# Fitting an antibody to a glycine-rich site on a Methylobacterium protein

How can an antibody grip a surface with few side chains to hold? This site, on a Methylobacterium protein of unassigned function, presents glycine-rich strands and loops, with exposed backbone lying beside an arginine, acidic residues and a tryptophan. All structures and effects on binding here are computed, with nothing measured in a laboratory.

Target sequence: MCHRLQILIALTLFAFPVQAAGPGRQATGIFERKEDGYEQGVVVKASGASGYVAEFSVGSRGCGGGVTMKGRSTGPRTILFSKTENGQTCRIMARYSPDLRSVALEEDGCLAWHGASCEFQGTLTRKGR

Starting antibody Fv: VH: QVQLVQSGAEVKKPGASVKVSCKAFGYTFLKYNIHWVRQAPGQGLEWVGWITPNSPYTNYAQKFQGRVTMTRDTSISTAYMELSRLRSDDTAVYYCARNDEKTVYFDIWGQGTMVTVSS VL: DIQMTQSPSSVSASVGDRVTIACRASESISNDLNWYQQRPGKAPQLLIYASNKLHSGVPSRFSGSGSGTDFTLTINSLQPEDFATYYCQQARSRHWTFGGGTKLEIK

The predicted pose of the binder on its target:
């Protein structure tokens, strides 16, 4: 512990990104928001040792969008998802409730992945248990 | 001179796949969604699904989920519908049609593509 | 999905008659109901949108009414070119659906 902790402290002094403890595997699952004719969803899966992959979707009667993105935790209940394609970067910050039964999504730069009148942004509730 | 022009008739055997194209003319392809609607001989219209051109995002009728794939190529203003594991009751005319994001009706339809599935 | 039920499935009528076609939704769709005309061998064409609004170029003998679950298409003074199949279509939900159609035949 002491030798490994000293090595870890030295690496953080050289501006390595700090990997905050994440929400763990309980962050995975299906989350939805369904309102009259407007639906949002995300399917969050574990990917590798400490990463995530999520499939985001939004749909209404005239607008839709979807994106699959890789994510990394940025805090105990937060995951930042991102994707760059054709010089455009979509970011979605996922902020979980304390009980991990809901997730608030905030997007930035995602207009290439959905229409103008719909968005991934919203608070989604876990489907099932 | 706004129009949607579809690929020609297809004859397929059960178990095969078919891919129908729908090329847009006379309008900005990226501003309109493309829907696919089919009509079996002597039957009514049946919505298959839609694709947005800019994502793309797709949404399929439940009965076609897992057998239909909709794609597009924005460089040639063309949408595609592929239906797999064909069976005889997939014999139909397949139409493409457009709507813009803000309207909820089909104002322009393609001419239709007859797909015949026979053993 | 929202089921759309049309009645009748067919109707025989004469030129000059008034014809009414009904469409019922399995749940409320407000006024998000369209009507299409399909002549034999042709693609469908939009007649009416938003329950009661005529599409550009549609003759005034066509009218639509209703909201919620019950809708009607009325053709006043039937003309020879009106013998076709008529479809209602809801666009309230993410999964658009059509009624089964009403074939209008010459008597």
């Amino acid at each position: 512990m002491c030798h490994r902790l000293q090595i870890l402290i030295a690496l953080t002094l050289f501006a390595f990104p700090v990997q905050a403890a994440g929400p763990g595997r309980q962050a995975t699952g299906i989350f939805e928001r369904k309102e009259d004719g407007y639906e949002q969803g995300v399917v969050v899966k574990a990917s590798g040792a400490s990463g995530y992959v999520a499939e985001f979707s939004v749909g209404s009667r005239g607008c839709g969008g979807g994106v699959t993105m890789k994510g990394r935790s940025t805090g105990p209940r937060t995951i930042l998802f991102s994707k760059t394609e054709n010089g455009q970067t979509c970011r979605i910050m996922a902020r979980y409730s304390p009980d991990l039964r809901s997730v608030a999504l905030e997007e930035d730069g995602c207009l290439a992945w959905h229409g103008a009148s719909c968005e991934f942004q919203g608070t989604l509730t876990r489907k099932g248990r | 001179q706004v129009q949607l022009v579809q690929s020609g008739a297809e004859v397929k055997k059960p178990g095969a796949s078919v891919k129908v194209s729908c090329k847009a003319f006379g309008y900005t392809f990226l501003k309109y969604n493309i829907h696919w609607v089919r009509q079996a001989p002597g039957q009514g219209l049946e919505w298959v699904g839609w694709i947005t051109p800019n994502s793309p995002y797709t949404n399929y009728a439940q009965k076609f989920q897992g057998r239909v794939t909709m794609t597009r190529d924005t460089s040639i203003s063309t949408a595609y519908m592929e239906l797999s594991r064909l069976r005889s009751d997939d014999t139909a005319v397949y139409y493409c049609a457009r709507n813009d994001e803000k309207t909820v009706y089909f104002d322009i339809w393609g001419q239709g593509t007859m797909v015949t599935v026979s053993s | 999905d929202i089921q759309m039920t049309q009645s009748p499935s067919s109707v025989s009528a004469s030129v000059g008659d008034r014809v009414t076609i009904a469409c019922r939704a399995s749940e409320s769709i407000s006024n998000d109901l369209n009507w299409y005309q399909q002549r034999p061998g042709k693609a469908p064409q939009l007649l009416i949108y938003a329950s009661n609004k005529l599409h550009s170029g549609v003759p005034s003998r066509f009218s639509g009414s209703g909201s919620g679950t019950d809708f009607t298409l009325t053709i006043n003074s039937l003309q020879p070119e009106d013998f076709a199949t008529y479809y209602c279509q809801q666009a309230r939900s993410r999964h658009w659906t059509f009624g089964g159609g009403t074939k209008l035949e010459i008597k």

H: and L: mark the antibody's heavy and light chains, and residues without a prefix belong to the target. Numbering runs sequentially along each chain and follows no antibody scheme.

At the start, CDR-H2 lies along the glycine-rich strands and reaches W113, while H:E101 in CDR-H3 hydrogen-bonds to A116 and S117. The light chain supplies salt bridges: L:D32 with R61, L:R92 with D36, and L:R94 with E39. Each variant is made from, and compared with, the working design, meaning the best one so far.

1. What does H:S55V + H:V104L do? Predicted affinity increases, and both replacements enter the working design. H:S55 hydrogen-bonds to the backbone of G66 and W113; valine gives up those bonds, stays against W113 and adds packing on G65. H:L104 rests against R61, as the valine before it does. Better nonpolar fit may explain the gain, though neither replacement is tested alone.

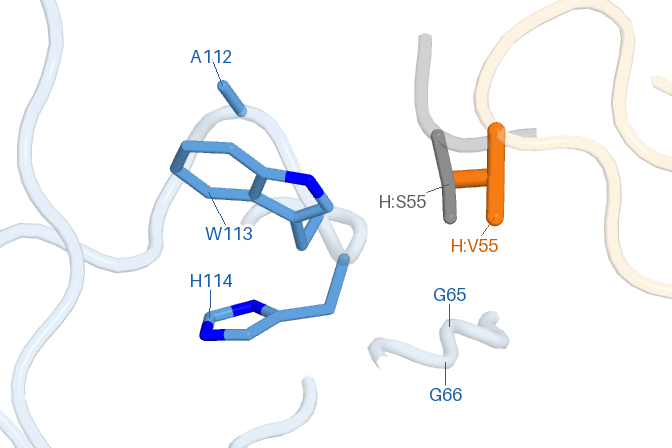
H:S55V near G65, G66 and W113, with the old side chain gray, the new one orange and target residues blue. Here and below, any dashes link polar atoms that lie close in one sampled model; a bond that most other predictions lack is treated as absent in the text.

2. How does H:V55L + L:R92Q fare? It is expected to be a weaker binder and is set aside. In the working design, H:V55 fits against G65 and W113, while L:R92 pairs with D36 close to the like-charged R61. The variant has no reliable modelled position, so crowding by the longer leucine is only one possible cause.

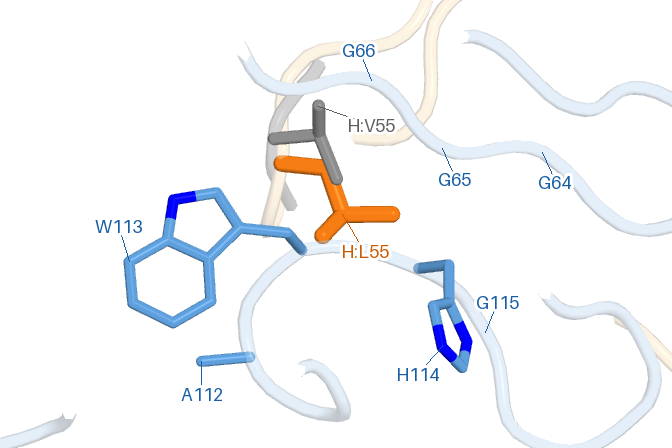
H:V55L beside G65, G66 and W113.

3. What follows from L:R94K + L:W96D? Predicted affinity decreases sharply. L:R94 lies across G37, G59 and S60 and forms a salt bridge with E39, and L:W96 hydrogen-bonds to the R61 backbone. The new contacts are uncertain. Lysine keeps the charge but lacks arginine's flat end, while aspartate removes a large ring and its hydrogen-bond donor; either could contribute.

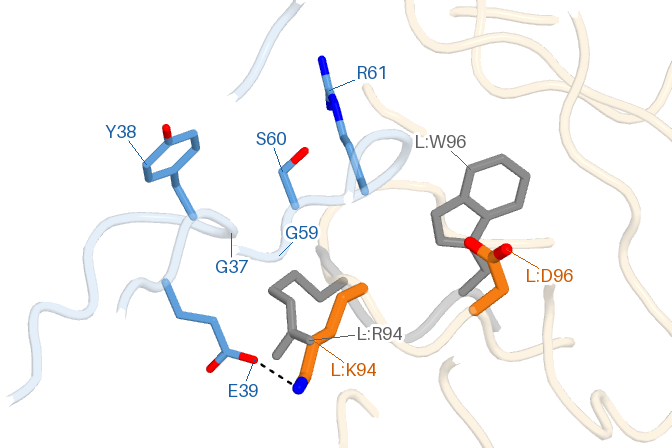
L:R94K + L:W96D near E39, S60 and R61.

4. What about H:E101N + L:R94T? The pair is predicted to diminish binding greatly. H:E101 hydrogen-bonds to the backbone of A116 and S117 and to the S117 side chain, a good setting for a carboxylate. The variant cannot be placed with confidence, but shorter, neutral residues plausibly fall short of both this loop and the E39 patch.

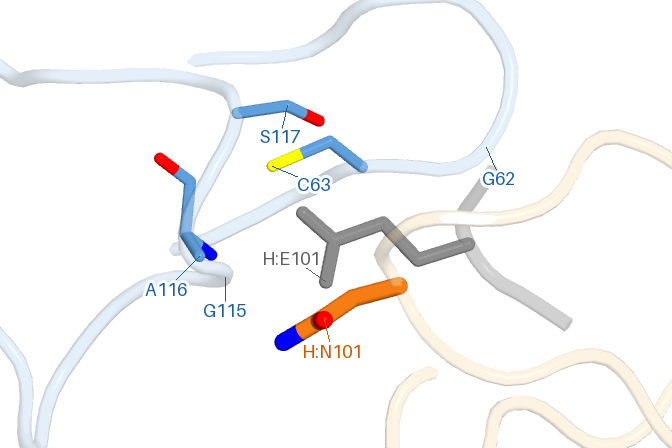
H:E101N beside G115, A116 and S117.

5. How does L:R92Q + L:W96Y compare? Predicted affinity is about the same, so the working design stays. Glutamine loses the D36 salt bridge but also removes a positive charge near R61, effects that may cancel. Tyrosine keeps the bond to the R61 backbone and packs against that residue. This tolerance of L:R92Q casts suspicion on H:V55L in variant 2.

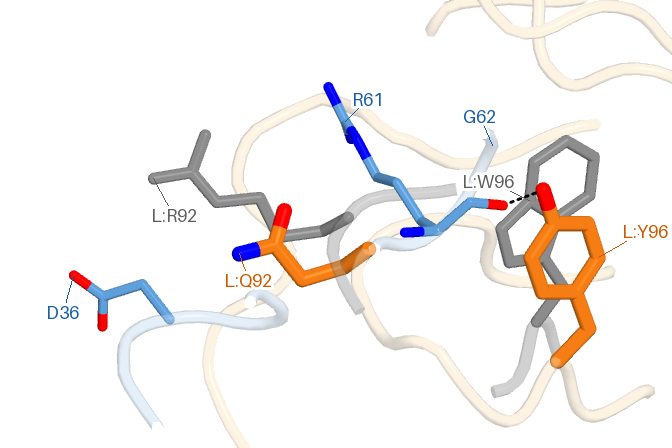
L:R92Q + L:W96Y with D36, R61 and G62.

6. What happens with H:E101Q + L:R94W? It is far inferior by the score and yields no dependable structure. Glutamine matches glutamate's length without its charge, which may weaken the bonds to A116 and S117. Tryptophan is bulky and cannot form a salt bridge with E39. The two effects cannot be separated.

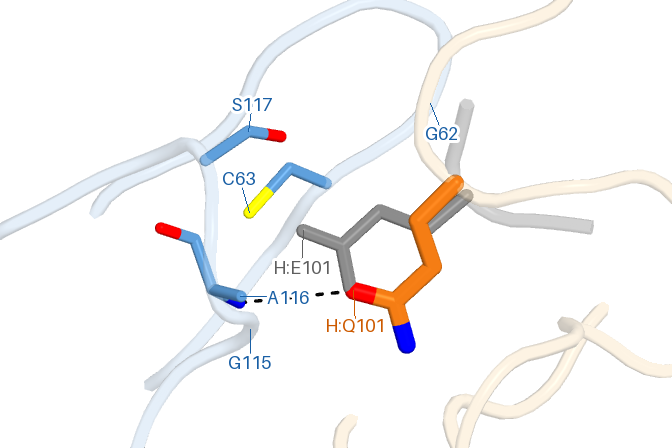
H:E101Q near C63, A116 and S117.

7. Where does H:V55S + H:Y57F lead? It is expected to reduce affinity. Serine undoes the earlier valine replacement beside G65 and W113. Phenylalanine removes the hydroxyl from H:Y57, which covers V58, G59, G64 and G65. With the new arrangement uncertain, the cost could lie at either position.

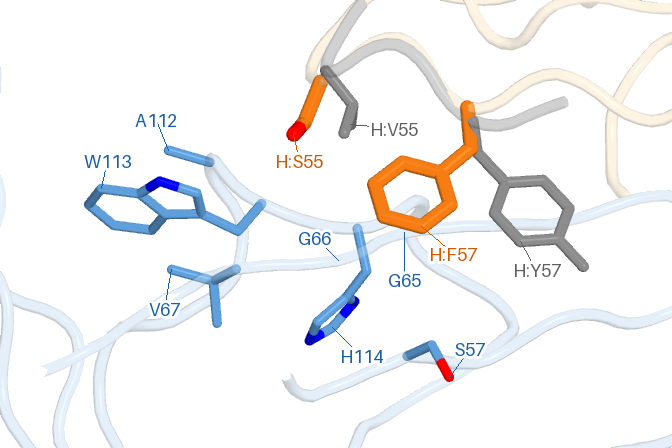
H:V55S + H:Y57F near G65, G66 and W113.

8. And H:Y57F + L:R94K? Predicted affinity decreases, and no trustworthy placement emerges. Both replacements are conservative, keeping a ring for the glycine-rich strands and a positive charge for E39. The loss suggests that finer features matter: the tyrosine hydroxyl, arginine's shape, or both.

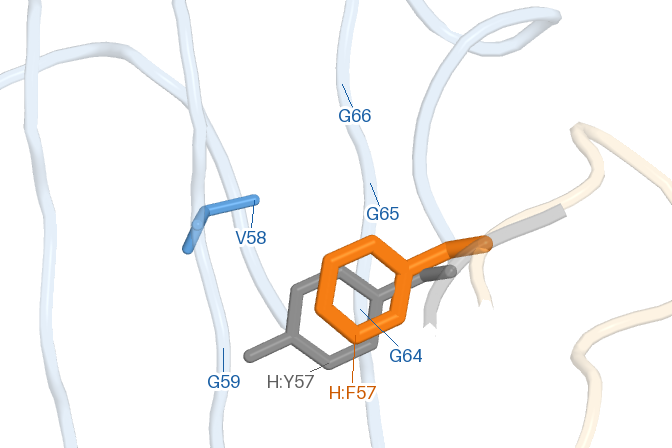
H:Y57F beside V58, G59, G64 and G65.

9. What comes of L:R92K + L:S93D? The variant is roughly level by the score and is not kept. Lysine loses the D36 salt bridge and only grazes G37 and R61. L:D93, like the serine it replaces, makes little contact. Together with variant 5, this suggests that the bridge to D36 is dispensable.

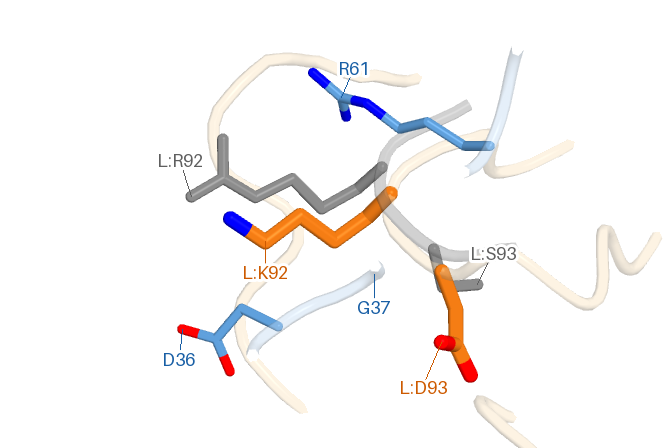
L:R92K + L:S93D near D36, G37 and R61.

10. How does H:K102Y + L:A91T perform? It is predicted to boost binding and becomes the working design. H:K102 has no steady target contact, whereas tyrosine packs against S117. L:T91 keeps the hydrogen bond to R61 that alanine makes through its own backbone, while L:W96 loses its bond to the R61 backbone. The added ring contact is a likely, though unisolated, source of the gain.

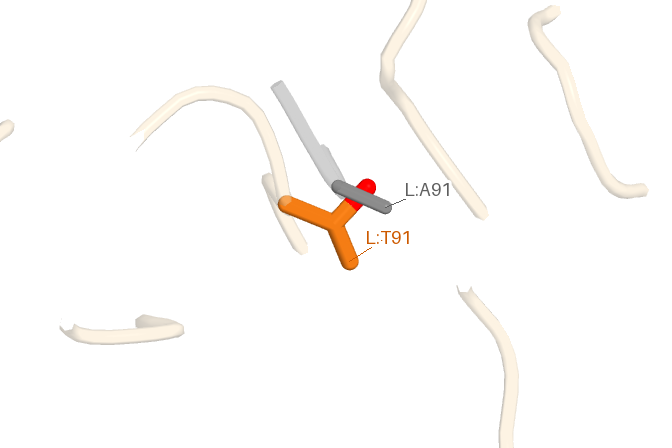
L:A91T, with no target residue close enough to be drawn.

11. What is the effect of H:N33Q + H:Y57S? This variant is expected to be a weaker binder. H:N33 hydrogen-bonds to the G62 backbone, but the longer glutamine merely rests against G62. H:S57 still meets G64 and G65 but loses V58 and G59. L:W96 regains its bond to R61, apparently too little to compensate.

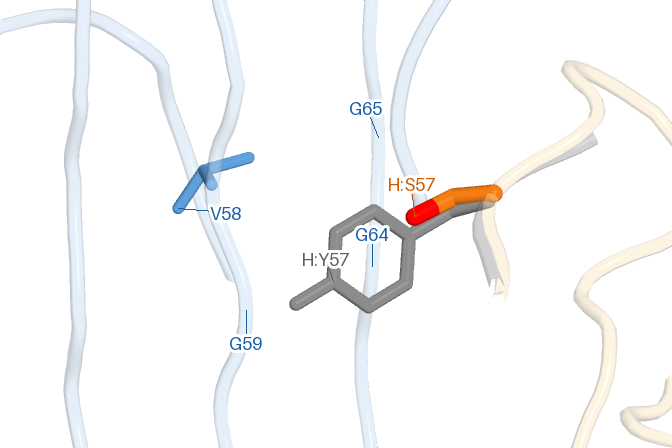
H:Y57S with V58, G59, G64 and G65.

12. What does L:R94N + L:W96E bring? Predicted affinity decreases. Asparagine retains only S60 from arginine's broad footprint and loses the E39 salt bridge. Glutamate makes no steady contact where tryptophan brushes R61, and H:Y102 slips off S117. A smaller contact surface probably accounts for the decline.

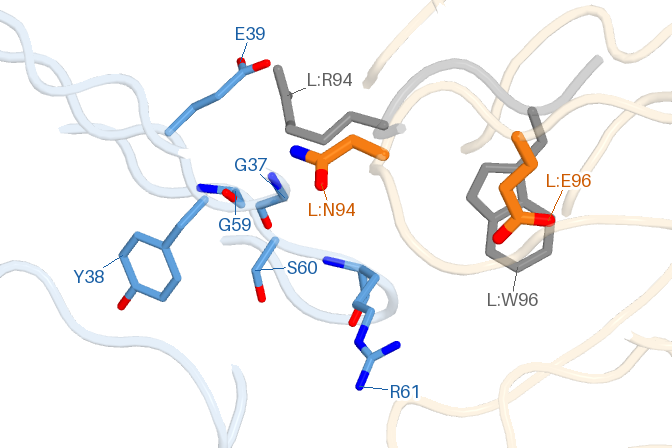
L:R94N + L:W96E near E39, S60 and R61.

13. How about L:T91S + L:R94D? The pair is expected to reduce affinity severely, and its position on the target is unresolved. L:T91 bonds to R61 through its backbone, which serine could also do. Aspartate is the likelier cause, since it swaps the partner of E39 for a short side chain that should repel it.

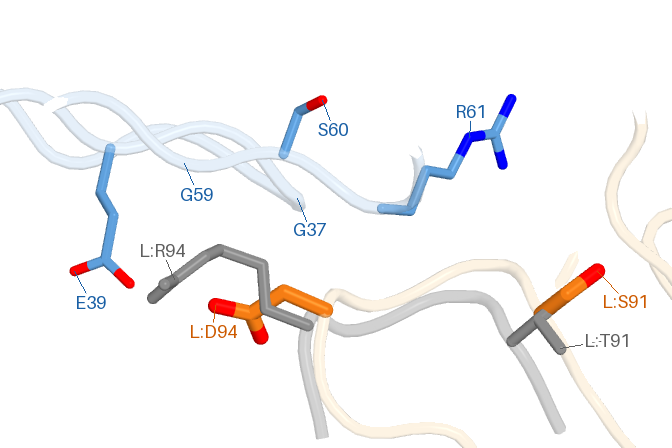
L:T91S + L:R94D with G37, E39 and R61.

14. What results from H:Y57E + L:D32E? Predicted affinity decreases steeply, leaving no reliable complex to inspect. H:Y57E puts a charge where a ring covers valine and glycines, which offer it no countercharge. L:D32E keeps its charge, but the extra length may disturb the salt bridge with R61.

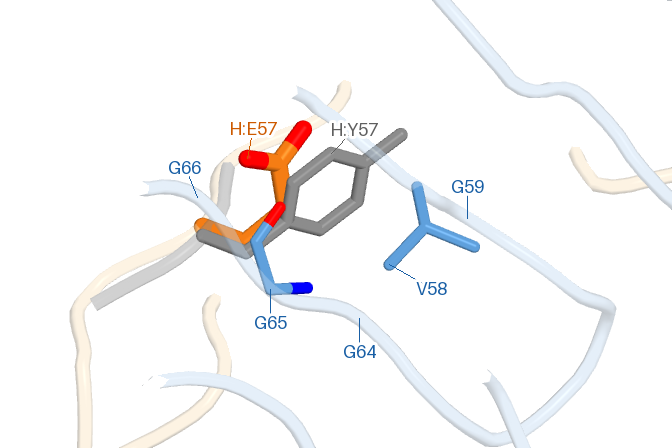
H:Y57E near V58, G59, G64 and G65.

15. How does H:Y57H + L:R92D turn out? It is inferior by the score. Histidine, like serine earlier, keeps G64 and G65 but loses V58 and G59. L:D92 gains a salt bridge with R61 but sits near the like-charged D36. H:V55 also leaves G65, and L:T91 loses its bond to R61 as L:W96 regains one. Reduced strand coverage plausibly contributes.

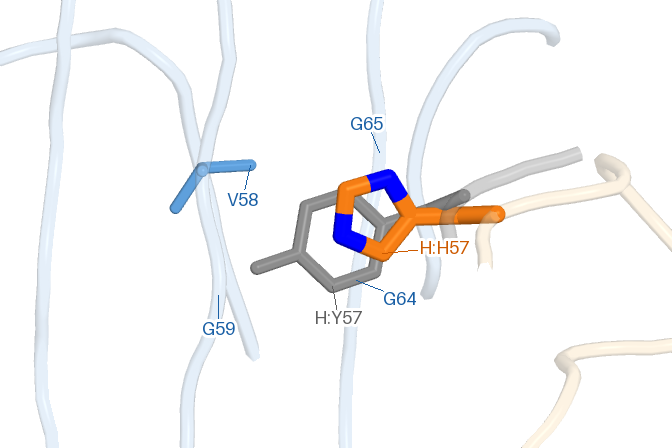
H:Y57H beside V58, G59, G64 and G65.

16. What does H:L30T + L:R94L do? Predicted affinity hardly moves, and the working design is retained. Neither H:L30 nor H:T30 steadily touches the target. L:L94 loses the salt bridge but packs against G37, E39, S60 and R61, while H:Y57 gains a hydrogen bond to E39 and H:W50 reaches S60. Packing and a new partner for E39 may together make up for the charge.

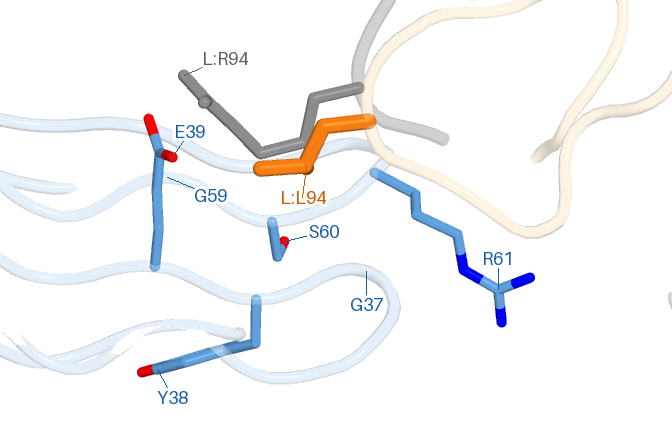
L:R94L among G37, E39, S60 and R61.

17. What happens with H:N54K + L:W96F? The pair is expected to enhance affinity, and both replacements are kept. In the working design H:N54 only skims A112, H114 and G115, whereas lysine reaches the backbone of L111 and H114 and hydrogen-bonds to both. Phenylalanine packs against R61, which tryptophan only brushes, and L:R92 no longer sits close to that like charge. Either replacement could supply the gain.

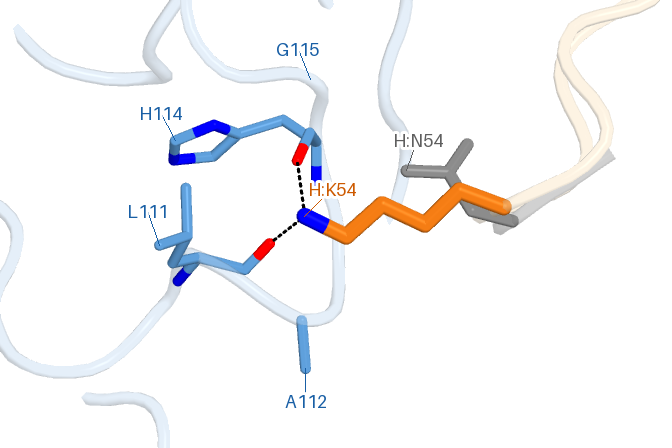
H:N54K near L111, A112, H114 and G115.

The best design overall is variant 17, carrying H:N54K + H:S55V + H:K102Y + H:V104L + L:A91T + L:W96F. It is far superior to the start by the score, and its interface is predicted with moderate confidence.

Final sequence: VH: QVQLVQSGAEVKKPGASVKVSCKAFGYTFLKYNIHWVRQAPGQGLEWVGWITPKVPYTNYAQKFQGRVTMTRDTSISTAYMELSRLRSDDTAVYYCARNDEYTLYFDIWGQGTMVTVSS VL: DIQMTQSPSSVSASVGDRVTIACRASESISNDLNWYQQRPGKAPQLLIYASNKLHSGVPSRFSGSGSGTDFTLTINSLQPEDFATYYCQQTRSRHFTFGGGTKLEIK

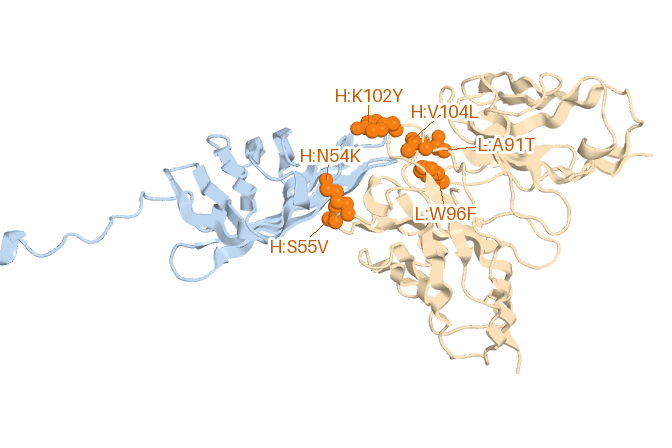
The final complex, with the target pale blue, the antibody pale orange and side chains that differ from the start as orange spheres.

For this target, the predictions favor covering the glycine-rich strands and hydrogen-bonding to exposed backbone. The rings of H:W50 and H:Y57 and the compact H:V55 provide the cover. H:N33 bonds to G62, the long H:K54 reaches L111 and H114, and the carboxylate of H:E101 engages A116 and S117, with H:Y102 alongside. Around R61, they favor the acidic L:D32, a backbone bond from L:T91 and nonpolar packing from H:L104 and L:F96. Light-chain position 94 appears to need broad, well-fitted contact, from arginine or leucine, while position 92 is more forgiving.

The predictions argue against replacing H:Y57, neutralizing H:E101, putting short polar residues, lysine or tryptophan at light-chain position 94, or exchanging the ring at light-chain position 96 for an acid. Because every variant pairs two replacements, each of these single-position preferences remains an inference.